How can a small helical protein grip a surface made largely of loops, where oily side chains lie among charged groups and exposed backbone? It has to cover the nonpolar patches without stripping water from polar groups that then find no partner. That was the problem posed by our target, an HNH domain-containing protein from Pseudomonadota, for a minibinder of 90 residues. All structures and binding changes here were predicted by computation, and none was measured.

Target sequence: MNDNELKLLKYLVNHCKQGQVKVNEPRTYLAYSKVLKDLGFPNDRRTPGDSLDYYAMGGLAKWLYSNDFPAITGLIINKVGSGDRGGMPSATYFTFHERNDMDFAWHAKQVQLCCDFDWYSKLNEKGFFLKDTTVYPDEVDKDSGTLLEGATKKVIVNAYERNLEARNDCIKEHGVSCLVCDFNFADFYGPEASGFIHVHHVKPLSEIGEEYKVDPINDLIPVCPNCHAMLHRKNAPTVEQLREDIKFKQACK

Starting binder: GRSEEGGRSSRLALIQDNRFADALKRGENPDPEATAREWFRAGGNYDSLIFLTNAKIAELEEQDDDDSRRQLRQMEALLRAVEAEYARSQ

Folding the sequences together gives this model.
């Protein structure tokens, strides 16, 4: 799944989860031309539907089908009142799924499935993360615009730890067990906790220059919330120090 | 991956849904309750009837003439009749 396809999927999932969708009410769905405009895709093919299909929707529909996800592209319709299929998904949406292009019983079922589906958990199992829902204990104000030198670097580091793309790359490389204490949420709390972990930026603030770009694999590590809080304390230990301290205390028991 | 089984809706239901869509385009609905009963007896699908009626309502809501407002009231009555007839059939 490419970046445009993921952008479209995030857009559609947000529309569902914001409670804006009512099944069988096309006024609560999305016109092809509106989706193109909102996502910044060119409207340069024969129709808005063809344009969206070319830039994202066609590949997304194939990926969803191949991975047994709900057919969420059914939220995208021809503009209400326009032509014979106004208010309806394109005929191609139905025929791709081997349905008659008037099979609105099946379509209604897909829309309901999309609204009920646990998109974040199921996409996380496939290595795709639509948003970071983690609450960091040491975060106080996401809208703080402080320009103080030390505070600015801390805001930048916190932004890297919340950056969803960098987090996904870190977790893909290092896994979801705490690198400090080996804690794994799924092992302890059960499978519903799968994929829950914080990421921590390990490069010291003193080594962050003006041209610094985070390396998600070498500069980020997975940590449990407890270890993460310990690493963000004033005068905090290094990751290596905390890890060795924990191992030493466990060996002394 | 999802199975590629060729699932089919009832051919009769799809024929009735197409006829219903055509009737809505003509804008004629003098007796919403009789219309709802006729379409259900003919094998019309509930989701299709509700969806098509809501699409017509949304179209009429974008128009601002007396005929469109009259049709809108008729479509809203049809929507209620379809829901009532469906409830009786359960």
């Amino acid at each position: 799944m490419n970046d445009n396809e993921l952008k479209l999927l995030k857009y559609l999932v947000n529309h569902c989860k914001q409670g804006q969708v009512k099944v069988n009410e096309p006024r609560t769905y999305l016109a092809y031309s509106k989706v193109l405009k909102d996502l910044g895709f060119p409207n340069d093919r024969r129709t808005p539907g063809d344009s969206l299909d070319y830039y994202a929707m066609g590949g997304l529909a194939k990926w969803l089908y191949s991975n047994d996800f709900p057919a969420i592209t059914g939220l995208i319709i021809n503009k209400v009142g326009s032509g014979d299929r106004g208010g309806m998904p394109s005929a191609t949406y139905f025929t791709f799924h081997e349905r008659n292009d008037m099979d609105f019983a099946w379509h209604a079922k897909q829309v309901q499935l999309c609204c009920d589906f646990d998109w974040y958990s199921k996409l996380n199992e496939k290595g795709f993360f639509l948003k970071d829902t983690t609450v960091y204990p040491d975060e106080v104000d996401k809208d703080s615009g402080t320009l103080l030198e030390g505070a600015t670097k801390k805001v930048i580091v916190n932004a890297y730890e919340r950056n969803l793309e960098a987090r996904n790359d870190c977790i893909k490389e290092h896994g979801v067990s705490c690198l400090v204490c080996d804690f794994n949420f799924a092992d302890f709390y059960g499978p519903e906790a799968s994929g829950f972990i914080h990421v921590h930026h390990v490069k010291p603030l003193s080594e962050i220059g003006e041209e610094y770009k985070v390396d998600p694999i070498n500069d980020l590590i997975p940590v449990c919330p407890n270890c993460h809080a310990m690493l963000h304390r004033k005068n905090a230990p290094t990751v290596e120090q905390l890890r060795e301290d924990i191992k030493f205390k466990q060996a002394c028991k | 991956g999802r199975s590629e089984e060729g699932g089919r809706s009832s051919r009769l239901a799809l024929i009735q849904d197409n006829r219903f869509a055509d009737a809505l385009k003509r804008g004629e609905n003098p007796d919403p309750e009789a219309t709802a009963r006729e379409w259900f007896r003919a094998g019309g699908n509930y989701d299709s009837l509700i969806f098509l009626t809501n699409a017509k309502i949304a179209e009429l809501e974008e128009q601002d003439d007396d005929d469109s407002r009259r049709q809108l009231r008729q479509m809203e009555a049809l929507l209620r009749a379809v829901e009532a007839e469906y409830a009786r059939s359960q």

Each step edited the parent sequence, meaning the best design up to that point, and was compared with it.

## Step 1: Position 47

We began with D to R at position 47, in the binder's third helix. The aspartate hydrogen-bonded to target N24 and rested against A105 and A108.

The variant was far inferior by the score and was dropped. It could not be placed reliably on the target, so its contacts were unknown. Arginine's length, its positive charge or both may have been hard to accommodate.

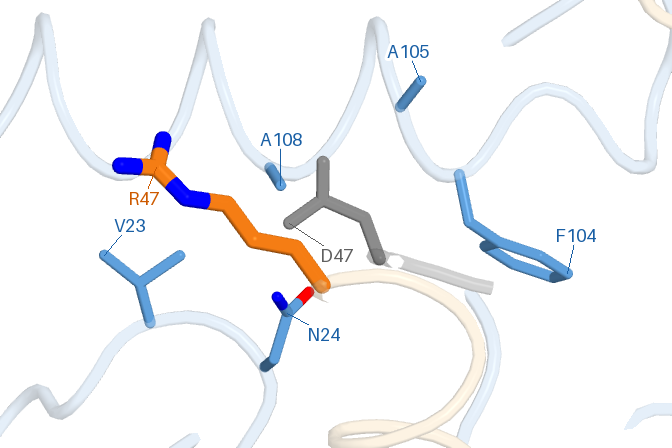
D to R at position 47, overlaid on the parent's pose, with the old side chain gray, the new one orange and target residues including N24, A105 and A108 blue. Only one of the repeated predictions is pictured each time, with dashes for its possible hydrogen bonds; only those that persist from model to model count as bonds in the text.

## Step 2: Positions 2 and 51

Next came R to S at position 2 and F to Q at position 51. Binder R2, in the opening loop, touched target Y65 and lay near the like-charged R99. Binder F51, in helix 3, nestled among target N24, P26, Y29, G87, M88, F104 and H107.

Together they were expected to reduce affinity greatly, and the parent stayed. No dependable binding geometry emerged. Trading a well-surrounded ring for a polar amide was the likelier cause, though the edits were not tested separately.

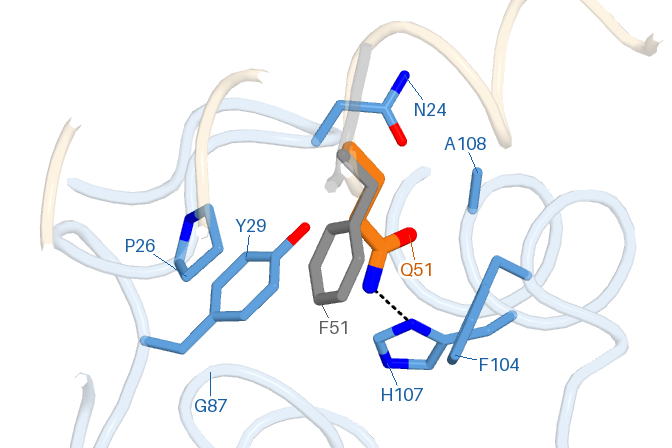
F to Q at position 51, among target residues including P26, Y29, F104 and H107.

## Step 3: Positions 5 and 18

In helix 1, E to S at position 5 accompanied N to P at position 18. The glutamate had no lasting partner on the target, while the asparagine leaned on target M102.

This pair was inferior by the score and was set aside. Neither new residue kept a steady contact, and the binder shifted, separating its L14 from target N100 and its F51 from target Y29 and H107. Proline, which lacks a backbone amide hydrogen, may have disturbed the helix.

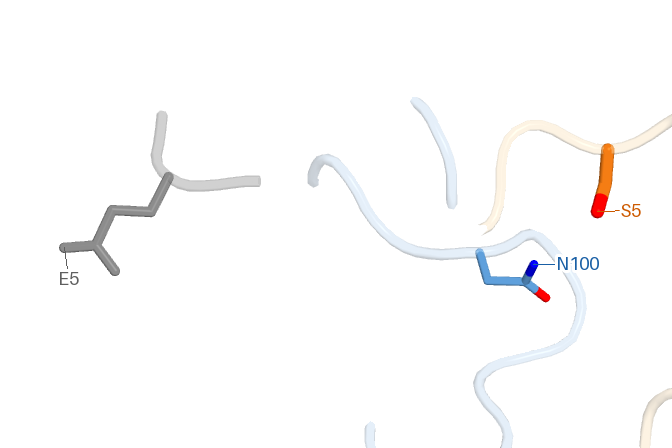
E to S at position 5 near target N100, with the old binder overlaid on the new pose.

## Step 4: Positions 2 and 50

R to S at position 2 returned, now with I to A at position 50. The arginine lay by target Y65 and R99, and the isoleucine, in helix 3, touched target N24.

The combination was superior by the score and became the parent sequence. Binder S2 made no steady contact, and A50 still reached target N24. The pose moved, costing binder L14, K25 and F51 their respective contacts with target N100, D84 and H107. Those losses did not explain the gain, but relief of charge repulsion or crowding might have. Serine's acceptance here also cast more suspicion on the glutamine in step 2.

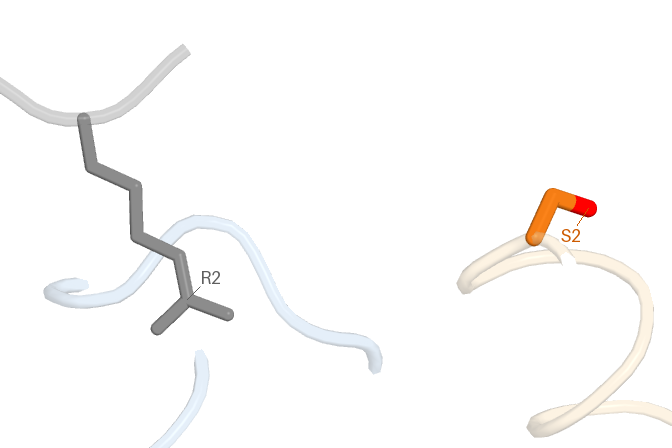
R to S at position 2, with the old binder overlaid on the new pose and no target residue near enough to draw.

## Step 5: Position 45

The edit N to W at position 45 replaced a binder loop residue that only grazed target A105.

A large reduction in affinity was expected, so the asparagine stayed. Tryptophan did settle against target A105, which left the result unexplained by contacts. Perhaps the loop needed a backbone shape that asparagine adopts more easily.

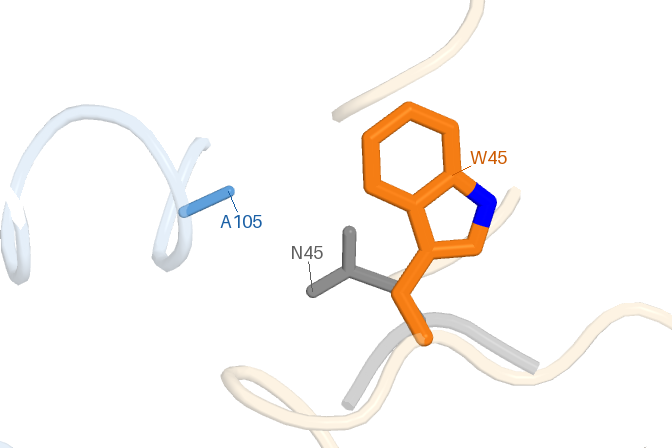
N to W at position 45, beside target A105.

## Step 6: Positions 17 and 51

Here D to V at position 17 was paired with F to Y at position 51. The aspartate, in helix 1, had no steady target contact. The phenylalanine touched target N24, P26, G87, M88 and F104.

These edits were expected to enhance affinity, and both were carried forward. Binder Y51 hydrogen-bonded to the backbone of target G87 and reached Y29 and H107 while leaving M88. Binder S48 lost target F104, and V17 stayed off the interface. The new hydrogen bond was a tempting explanation, but valine might instead have helped within the binder.

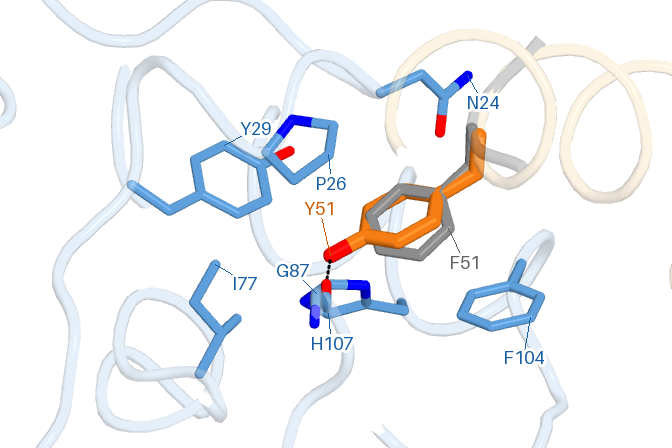
F to Y at position 51, with target residues including Y29, G87, F104 and H107.

## Step 7: Position 10

Back in helix 1 came S to G at position 10. The serine lay against target M102 and hydrogen-bonded to its backbone.

Glycine proved superior by the score and entered the parent sequence. It merely brushed target M102 and F104, but binder R11 now met target M102, and binder L14 met target M88. Removing a side chain probably let its neighbors settle onto the methionines, outweighing the lost hydrogen bond.

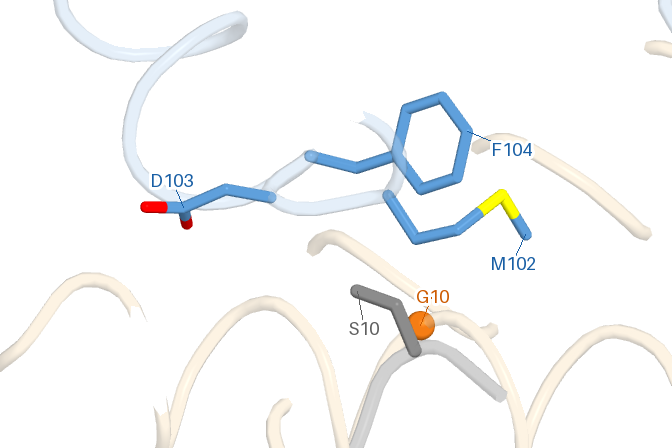
S to G at position 10, facing target M102, D103 and F104.

## Step 8: Position 58

Farther along helix 3, A to I at position 58 enlarged a residue resting on target V80.

The score was essentially unchanged, and alanine was retained. Isoleucine touched target P26 and R27 as well as V80, while binder E59 lost target G81. The gains and the loss may have offset each other.

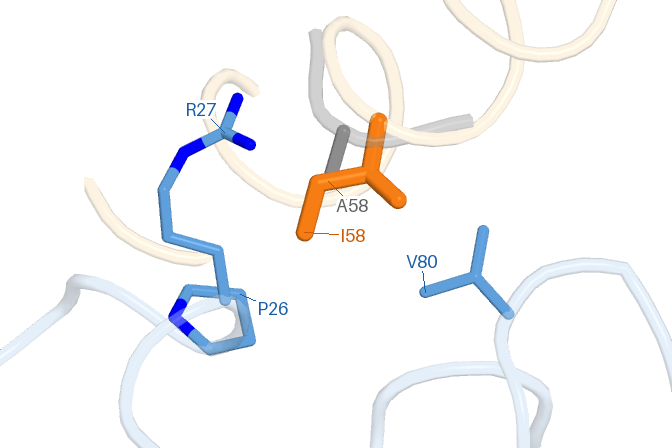
A to I at position 58, near target P26, R27 and V80.

## Step 9: Position 7

With G to M at position 7, a long side chain replaced a helix 1 glycine that skimmed target N100, M102 and D103.

This edit was expected to reduce affinity and was not kept. Methionine lay against target N100, and binder R11 formed a salt bridge with target D101, but binder S3 lost target R99. The extra bulk plausibly changed how the start of the helix sat on this loop.

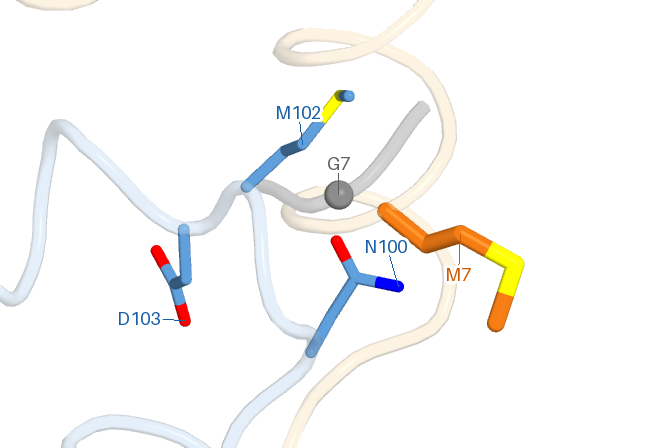
G to M at position 7, alongside target N100, M102 and D103.

## Step 10: Positions 15 and 66

This step combined I to E at position 15, in helix 1, with D to P at position 66, in helix 4. Neither original residue consistently touched the target.

The variant was about level by the score, so the parent stood. Both new residues also stayed clear of the target, which probably explained the indifference, although binder D47 lost target A105.

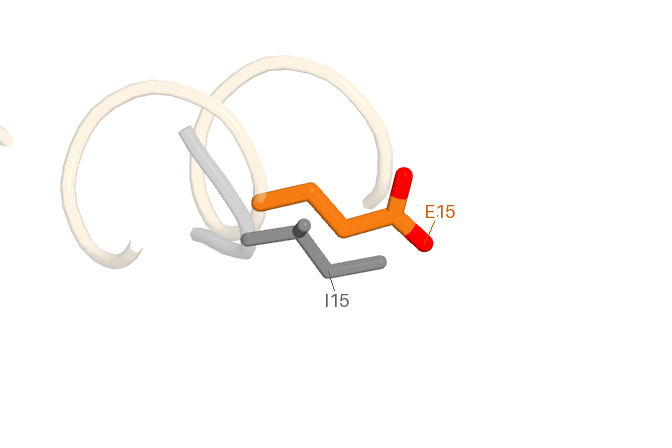
I to E at position 15, with no target residue close enough to show.

## Step 11: Position 51

Then Y to F at position 51 removed the hydroxyl bonded to the backbone of target G87. The tyrosine also touched target N24, P26, Y29, F104 and H107.

Expected affinity hardly moved, and tyrosine remained. Phenylalanine exchanged target Y29 and G87 for M88, while binder N54 gained packing against target N24. The ring thus seemed to matter more than the hydroxyl, a reason not to credit step 6 to that hydrogen bond alone.

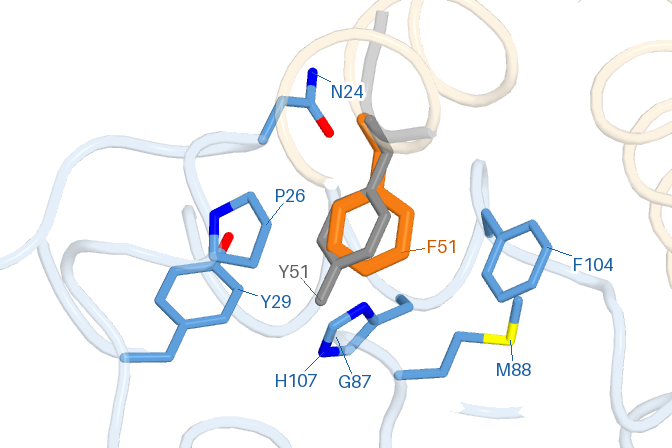
Y to F at position 51, amid target residues including Y29, G87, M88 and F104.

## Step 12: Positions 52 and 58

Helix 3 received L to Y at position 52 and A to M at position 58. The leucine had rested on target F104, and the alanine on target V80.

By the score the result was inferior, and both edits were discarded. Tyrosine added target M88 and M102, methionine added target P26 and R27, and binder E59 reached target V80. However, binder L14 lost target M88, and binder D47 lost target A105. Tyrosine may have competed with binder L14 for space, though methionine could not be cleared.

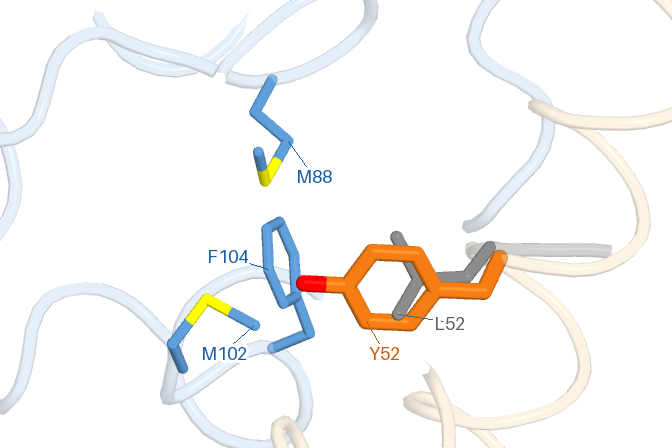
L to Y at position 52, near target M88, M102 and F104.

## Step 13: Position 47

The edit D to S at position 47 shortened and neutralized the residue that hydrogen-bonded to target N24 and touched A105 and A108.

Little change in affinity was expected, and the parent kept aspartate. Serine preserved only the hydrogen bond. Read alongside step 1, this suggested that a compact polar group sufficed, with no need for negative charge.

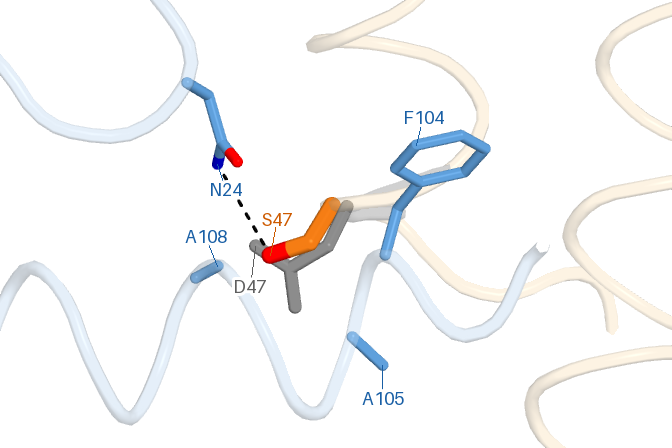
D to S at position 47, with target N24, F104, A105 and A108.

## Step 14: Position 58

A to D at position 58 put a carboxylate where alanine touched target V80.

The two designs were comparable by the score, and alanine stayed. Aspartate still touched target V80 and engaged R27 through packing, a salt bridge and a hydrogen bond to its backbone. The cost of shedding water from the charges may have consumed the benefit.

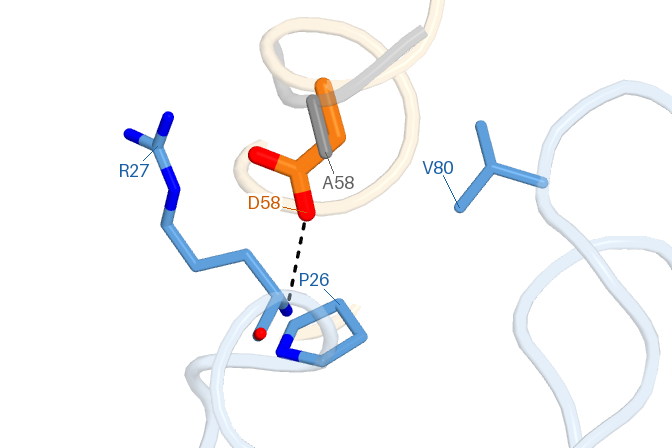
A to D at position 58, beside target P26, R27 and V80.

## What the predictions favored

The best design was the parent sequence from step 7: GSSEEGGRSGRLALIQVNRFADALKRGENPDPEATAREWFRAGGNYDSLAYLTNAKIAELEEQDDDDSRRQLRQMEALLRAVEAEYARSQ

It carried R to S at position 2, S to G at position 10, D to V at position 17, I to A at position 50 and F to Y at position 51. It was far superior to the start by the score, and its interface was predicted with confidence.

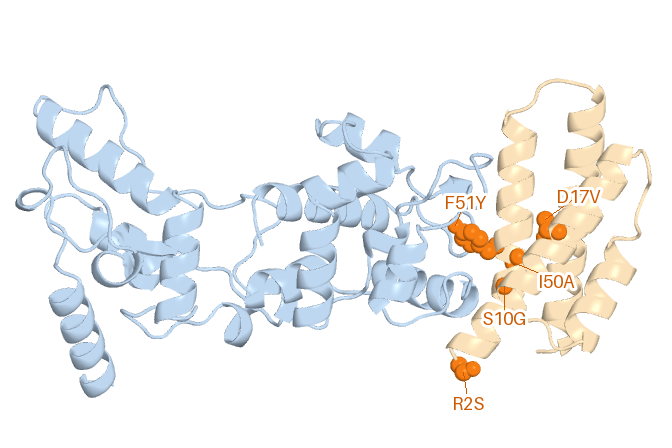
The final complex, with the target pale blue, the binder pale orange and side chains that differ from the start as orange spheres.

Helix 3 carried most of that interface. The predictions favored an aromatic ring, F or Y, at binder position 51, among target P26, F104 and H107, and a compact hydrogen-bonding residue, D or S, at 47, facing target N24. Binder S48 and L52 covered target F104, binder N54 bonded to the backbone of target N24, and binder E61 paired with target R27, though none of these was varied alone. Position 58 accepted A, I or D about equally.

Along helix 1, the predictions favored glycine at 7 and 10, with binder R11 and L14 lying on the target's methionines. They disfavored arginine at 47, tryptophan at 45 and methionine at 7. Less certainly, since these came in pairs, they also disfavored glutamine at 51, proline at 18 and the joint enlargement of 52 and 58. On this surface, a close fit appeared to count for more than added contacts.